Side-chain replacements in a minibinder for a bacterial monooxygenase

The target is an antibiotic biosynthesis monooxygenase from Pseudomonadota.

Target sequence: MSNDLAALSPAPVFRIDKFVVPAEVRATFIAQMQRIQATLRTLPGCQRTLVLDQTGGSGEFNVLTLVEWANEEAVASAAVVVKKKFADEGFDPAAFTRNAGVRSDQGFYAVA

Starting binder sequence: LKEEIRKAAKRYDPKMTERQVDQMVKLTLNFMKGAREHVEEARHHHHGYEEFKKMFFGMTLDEIVAFLAGLI

All structures and binding effects described here are computed predictions, not measurements.

The effect of the binder replacements F52W/F56W/L68K on predicted binding is strongly negative relative to the starting design, which serves as the baseline. In that design, binder Phe52 rests against target Lys84, binder Phe56 against target Val80 and Lys83, and the backbone of binder Leu68 hydrogen-bonds to target Arg15. The variant cannot be placed reliably on the target. Larger rings may crowd the interface, and a lysine near an arginine may be repelled, but these possibilities cannot be separated.

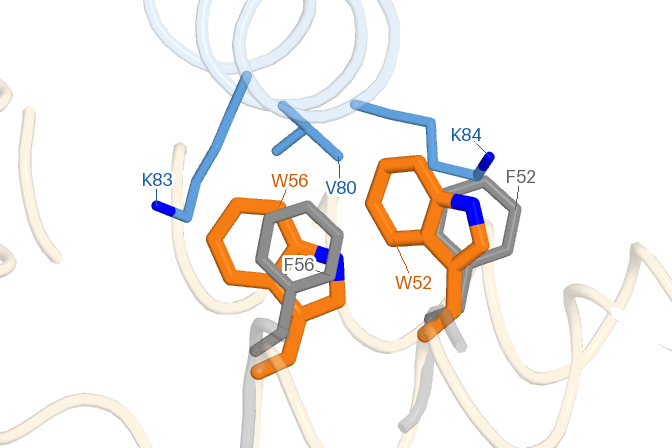
F52W and F56W laid onto the baseline pose near target Val80, Lys83 and Lys84, with old side chains gray, new ones orange and target residues blue. The close-ups each come from a single predicted structure, whose polar contacts are dashed; the discussion ignores those that don't recur across predictions.

For H38A/M55E/F67E, the call is much worse predicted binding. In the baseline, binder His38 touches target Val80, binder Met55 lies along target Lys83 and Lys84, and binder Phe67 covers target Ala79 and Lys83. No dependable complex emerges for the variant. Glutamate might seem a natural partner for lysine, but much of a lysine side chain is hydrocarbon, and removing its nonpolar cover may cost more than charge pairing returns.

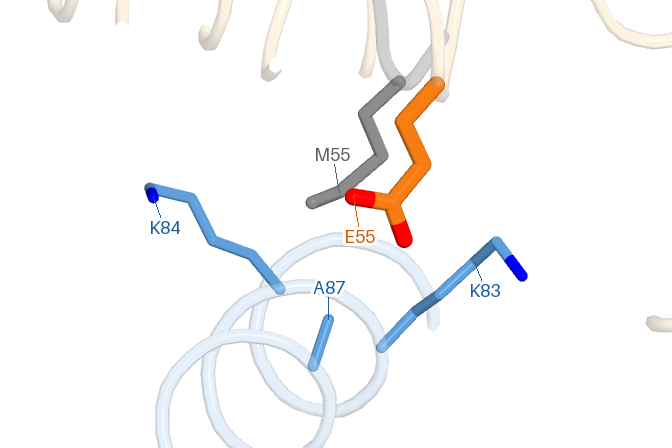
M55E beside target Lys83, Lys84 and Ala87.

Against the target, F52V/F56Y/I72P makes for a much worse predicted binder. It alters both phenylalanines of the binder's third helix that meet target Val80, Lys83 and Lys84, along with the binder's last residue, which touches target Ile36. The bound arrangement becomes uncertain. Valine has less reach than phenylalanine and suits helices less well, making it a plausible culprit, though no replacement is isolated here.

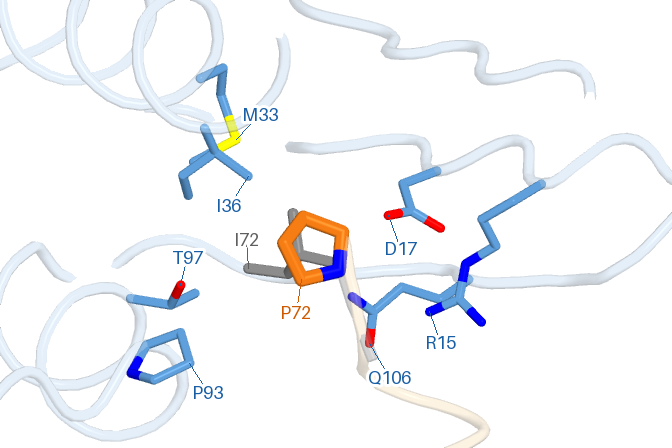
I72P among target residues including Met33, Ile36 and Pro93.

The computed effect of F31M on binding is highly detrimental. Phe31, on the binder's second helix, sits against target Ala79 and Val80, and with methionine there the binder has no well-defined placement. Both side chains are hydrophobic, so the loss suggests that this patch needs the broad, rigid face of a ring.

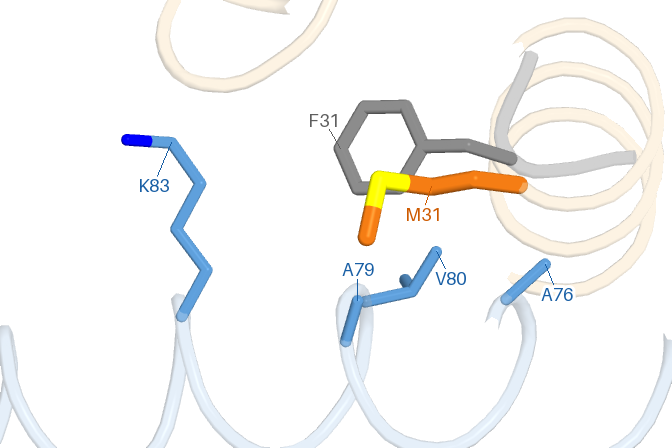
F31M laid onto the baseline pose near target Ala76, Ala79, Val80 and Lys83.

F56Y on its own reads as a large gain for predicted binding. Binder Tyr56 keeps the ring contacts with target Val80 and Lys83 and adds a hydrogen bond to the backbone of Val80. The hydroxyl is the only chemical difference, so it probably anchors a ring that already fits. The earlier failure of F52V/F56Y/I72P now points toward the other replacements, showing how a combination can hide a useful change. F56Y enters the baseline.

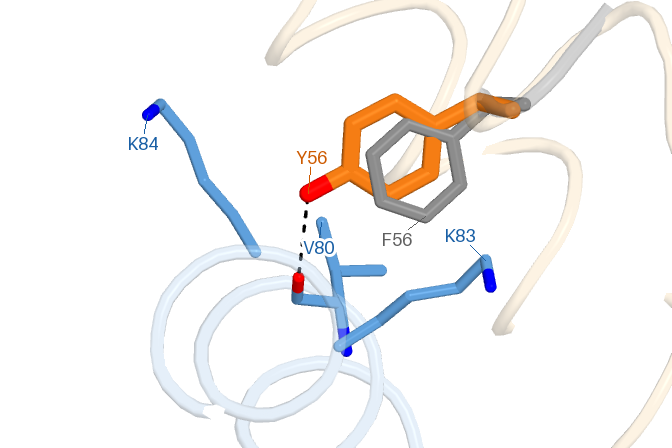
F56Y with target Val80, Lys83 and Lys84.

Next to this baseline, the H38F/F67W/L71F variant is predicted to bind far better. Binder Phe38 reaches target Lys84 as well as Val80. Binder Trp67 hydrogen-bonds to the backbone of target Ala79 and lies against target Val82, Lys83 and Pro93. Binder Phe71 retains the backbone hydrogen bond to target Arg15, but where leucine leaned on target Ala79, the ring also meets target Leu40, Trp69, Val75, Ala78 and Val82.

Elsewhere, binder Tyr56 gains a hydrogen bond to the backbone of target Lys84, while binder Ile72 loses contact with target Met33 and Pro93. Fuller coverage of nonpolar surface is a likely reason for the improvement, but the credit belongs to the set, and all three replacements are carried forward.

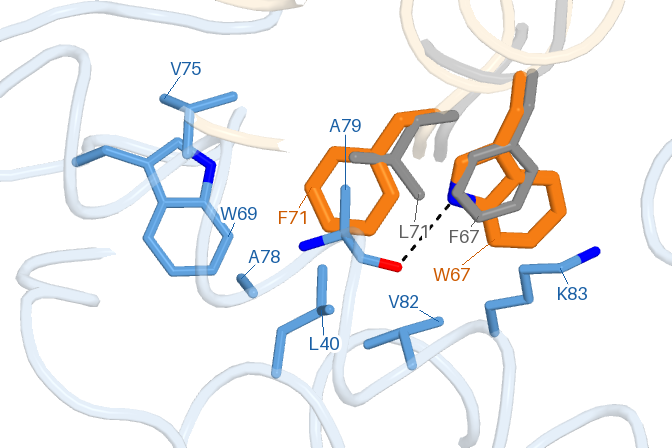
L71F and F67W with target residues including Leu40, Trp69, Ala79 and Val82.

The effect of F31V on modelled binding is strongly negative. Binder Phe31 still covers target Ala79 and Val80 in the baseline, whereas the valine variant yields no trustworthy complex. A short, branched side chain has now failed where a long, flexible one did, reinforcing the inference that shape matters here beyond hydrophobicity. Phe31 stays.

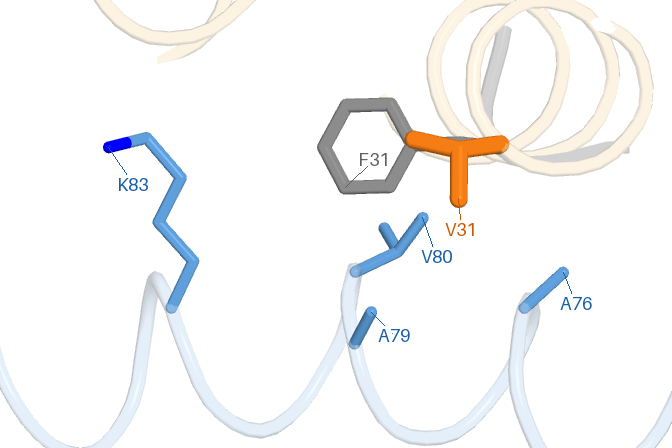
F31V facing target Ala76, Ala79, Val80 and Lys83.

For G34A/W67Y/I72P, the call is better predicted binding. Binder Tyr67 gives up tryptophan's contacts with target Val82 and Pro93, but rests on target Ala79 and Lys83 and hydrogen-bonds to the backbone of each. Binder Ala34 only grazes target Ala76, Ser77 and Val80, though alanine may steady the helix more than glycine does. Binder Pro72 keeps the contact with target Ile36, and binder Leu27 picks up target Ala76. The individual contributions are unresolved, and all three replacements join the baseline.

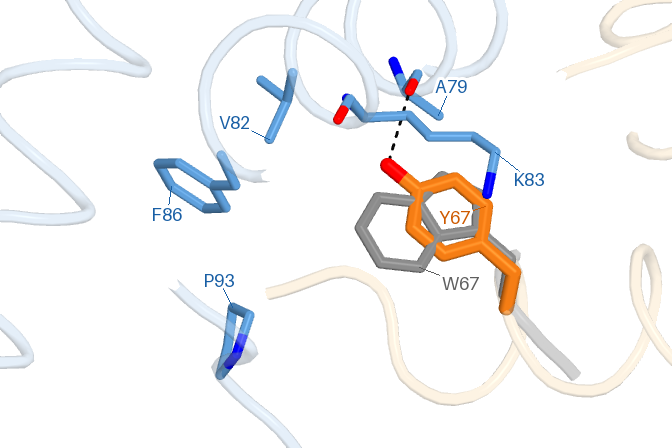
W67Y near target Ala79, Val82, Lys83, Phe86 and Pro93.

A35G/F38W/M59R is expected to make for a much worse binder. Glycine at binder position 35 nearly loses alanine's contact with target Val80, and binder Trp38, despite its size, keeps Val80 while losing target Val81 and Lys84. Binder Arg59 puts a positive charge beside target Lys83, where methionine offered neutral packing. The salt bridge from binder Lys26 to target Glu72 also disappears. Poorer packing and charge repulsion could both contribute.

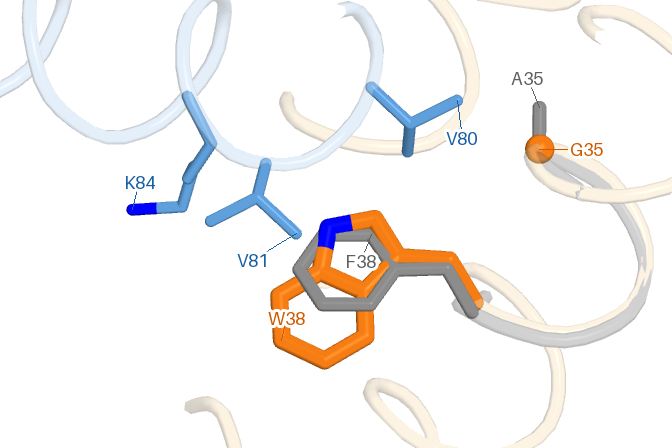
F38W and A35G with target Val80, Val81 and Lys84.

The predicted effect of L27R/Y67M/P72L is highly detrimental. Binder Arg27 forms a salt bridge with target Glu72, but gives up leucine's contacts with target Val75 and Ala76, and binder Lys26 loses its own bridge. Binder Met67 still touches target Lys83 but lacks tyrosine's hydrogen bonds. Binder Leu72 moves from target Ile36 to Val75, Ala78 and Ala79, while binder Phe71 loses target Leu40. The new contacts apparently cannot repay those lost.

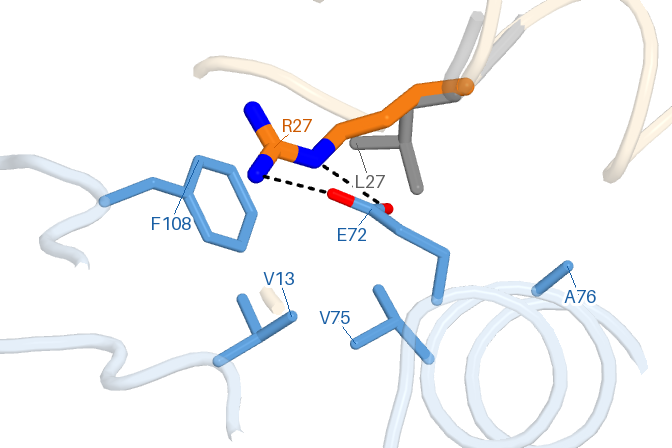
L27R among target Val13, Glu72, Val75, Ala76 and Phe108.

L68Q reads as a loss for predicted binding. Either side chain at binder position 68 only brushes the target, near Arg15, Ala79 and Phe108. The differences lie elsewhere: binder Asn30 and Ala34 gain contacts, while binder Lys26 loses its salt bridge, binder Leu27 loses target Ala76 and binder Phe71 loses target Val75. Direct contacts do not explain the result, although leucine may help hold its neighbors in position.

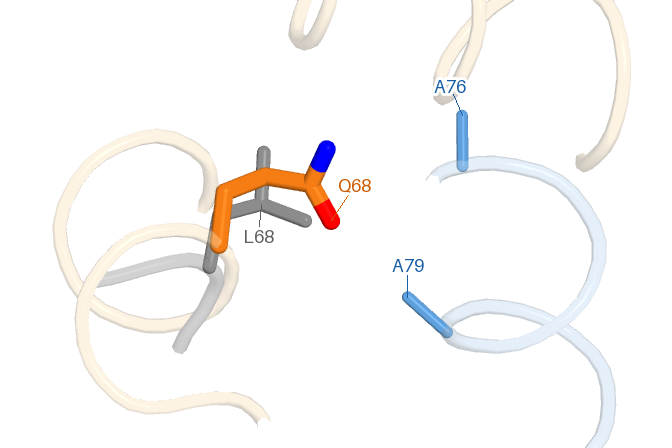
L68Q near target Ala76 and Ala79.

Next to the baseline, the Q23Y/K26L/Y56Q variant is modelled as binding far worse. Binder Tyr23 and Leu26 still touch target Glu72, but without the former hydrogen bond and salt bridge. Binder Gln56 finds no consistent partner, whereas tyrosine covered target Val80 and Lys83 and bonded to the backbone of Val80 and Lys84. Given the effect of F56Y alone, losing that tyrosine is the leading suspect.

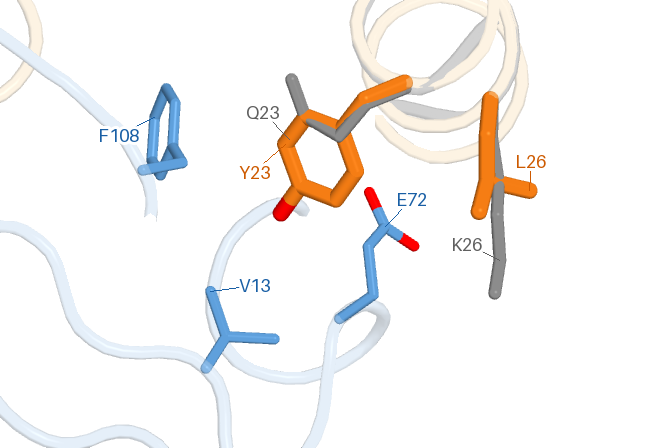
Q23Y and K26L with target Val13, Glu72 and Phe108.

The effect of K26Y on computed binding is roughly neutral. Binder Tyr26 trades the salt bridge to target Glu72 for packing against Glu72 and Glu73 and a hydrogen bond to the latter. Binder Gln23 also loses its hydrogen bond to target Glu72. These changes may offset one another or simply matter little, and the baseline stands.

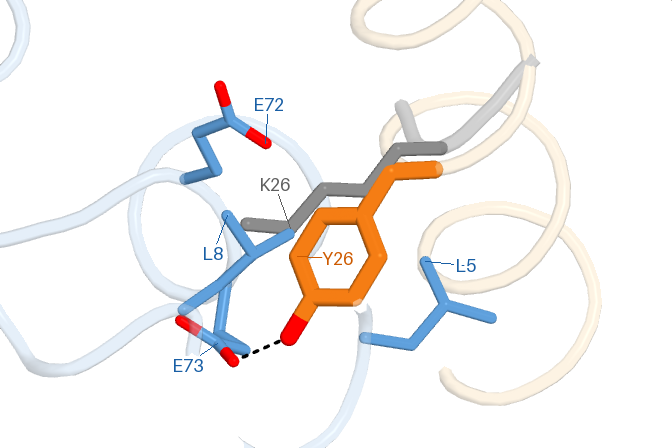
K26Y beside target Leu5, Leu8, Glu72 and Glu73.

For K26M, the call is no clear difference in predicted binding. Binder Met26 scarcely reaches target Glu72, and no new contact compensates for the salt bridge. This cleaner comparison suggests that the bridge contributes little, as is common when water competes for the charges. Its disappearance in earlier variants is therefore unlikely to explain their losses. Binder Lys26 is retained.

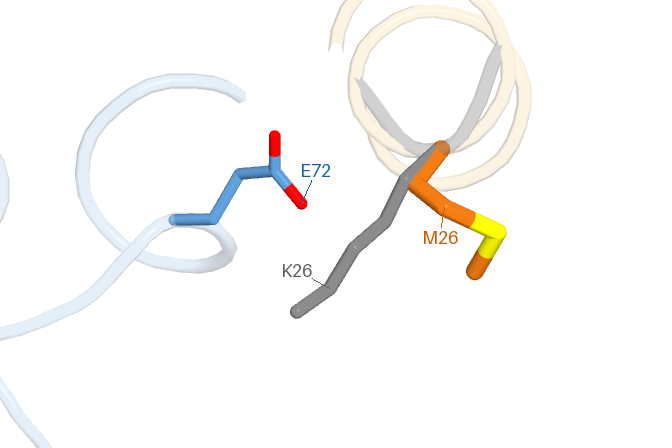
K26M next to target Glu72.

Against the target, A35W makes for a much worse predicted binder. Binder Ala35 sits against target Val80, and tryptophan extends to target Lys83 as well. However, binder Tyr56 loses its packing on both residues and its hydrogen bond to the Val80 backbone. The large ring appears to displace a more valuable neighbor, so a residue can gain contacts while the interface as a whole suffers.

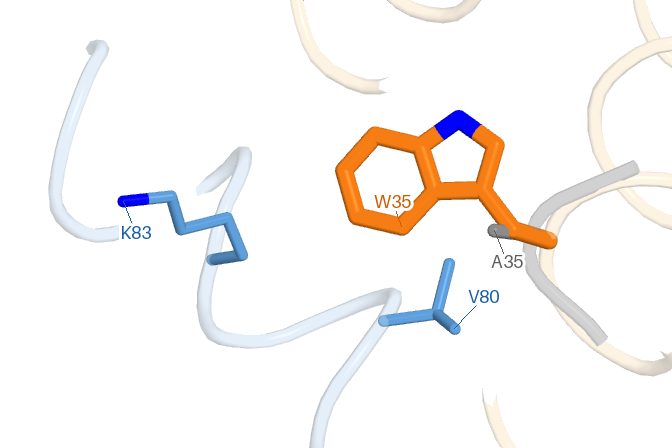
A35W with target Val80 and Lys83.

The modelled effect of L27D/Y56F/L68Q is highly detrimental, and no reliable bound structure results. Aspartate puts a negative charge where binder Leu27 met target Glu72 and the nonpolar Val75, Ala76 and Phe108. Y56F removes the hydroxyl that bonded to the target backbone, and L68Q is already unfavorable alone. Each is a plausible liability, but their shares are unknown.

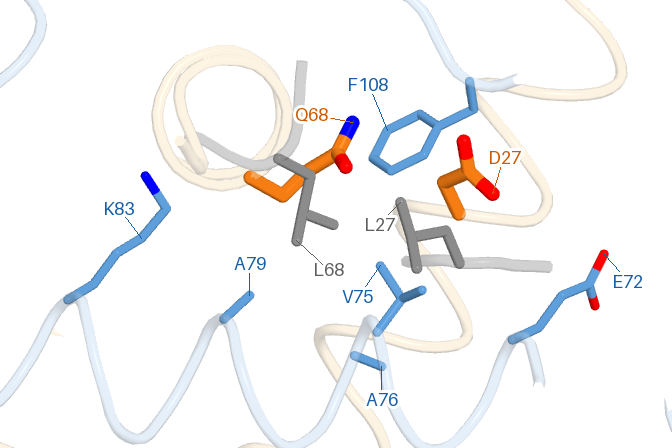
L27D and L68Q with target residues including Glu72, Val75, Ala79 and Phe108.

Q23L reads as essentially a non-event for predicted binding. Binder Leu23 keeps the contact with target Phe108 but cannot make glutamine's hydrogen bond to target Glu72. The binder's Lys26 salt bridge and its Leu27 contact with target Ala76 also lapse. Polar bonds to target Glu72 again seem dispensable, and the replacement is not carried forward.

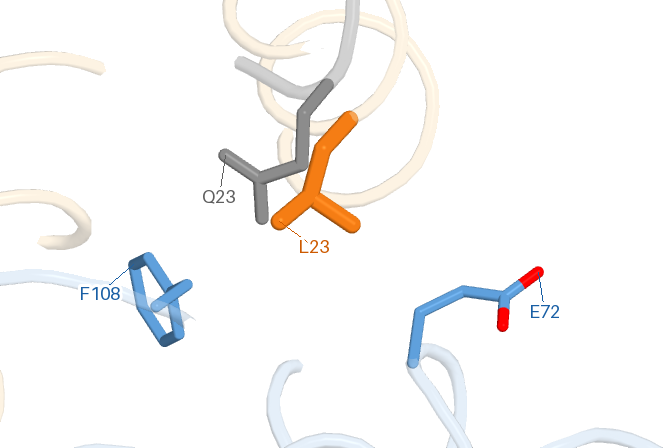
Q23L beside target Glu72 and Phe108.

The best design overall carries G34A/H38F/F56Y/F67Y/L71F/I72P. It is predicted to bind far better than the starting design, and its interface is modelled with confidence.

Final binder sequence: LKEEIRKAAKRYDPKMTERQVDQMVKLTLNFMKAAREFVEEARHHHHGYEEFKKMYFGMTLDEIVAYLAGFP

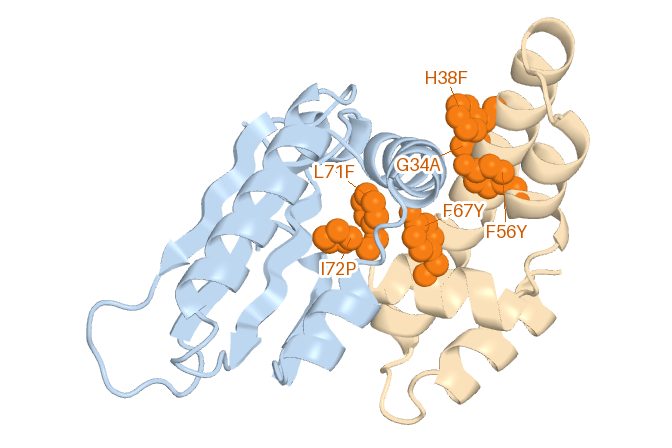
The whole final complex, with the target pale blue, the binder pale orange and side chains that differ from the start as orange spheres.

The predictions favor a binder that lays aromatic side chains along the target helix from Val75 to Lys84. The clearest evidence is for binder Phe31, over target Ala79 and Val80, and binder Tyr56, which combines ring packing with hydrogen bonds to the target backbone. Binder Phe38, Tyr67 and Phe71 are supported as members of favorable combinations, with Tyr67 also bonding to the backbone and Phe71 filling the nonpolar site around target Leu40 and Trp69. Binder Ala34 and Pro72 have the same shared support, and the backbone near the binder's end holds target Arg15.

Around these rings, the predictions favor a small alanine at binder position 35 and leucine at 68. Combined replacements also suggest keeping binder Leu27, Phe52, Met55 and Met59 nonpolar, whereas binder positions 23 and 26 tolerate the single replacements tried. They disfavor removing the central rings, adding bulk that crowds binder Tyr56, and trading nonpolar packing for charge, even where the target offers an opposite charge nearby.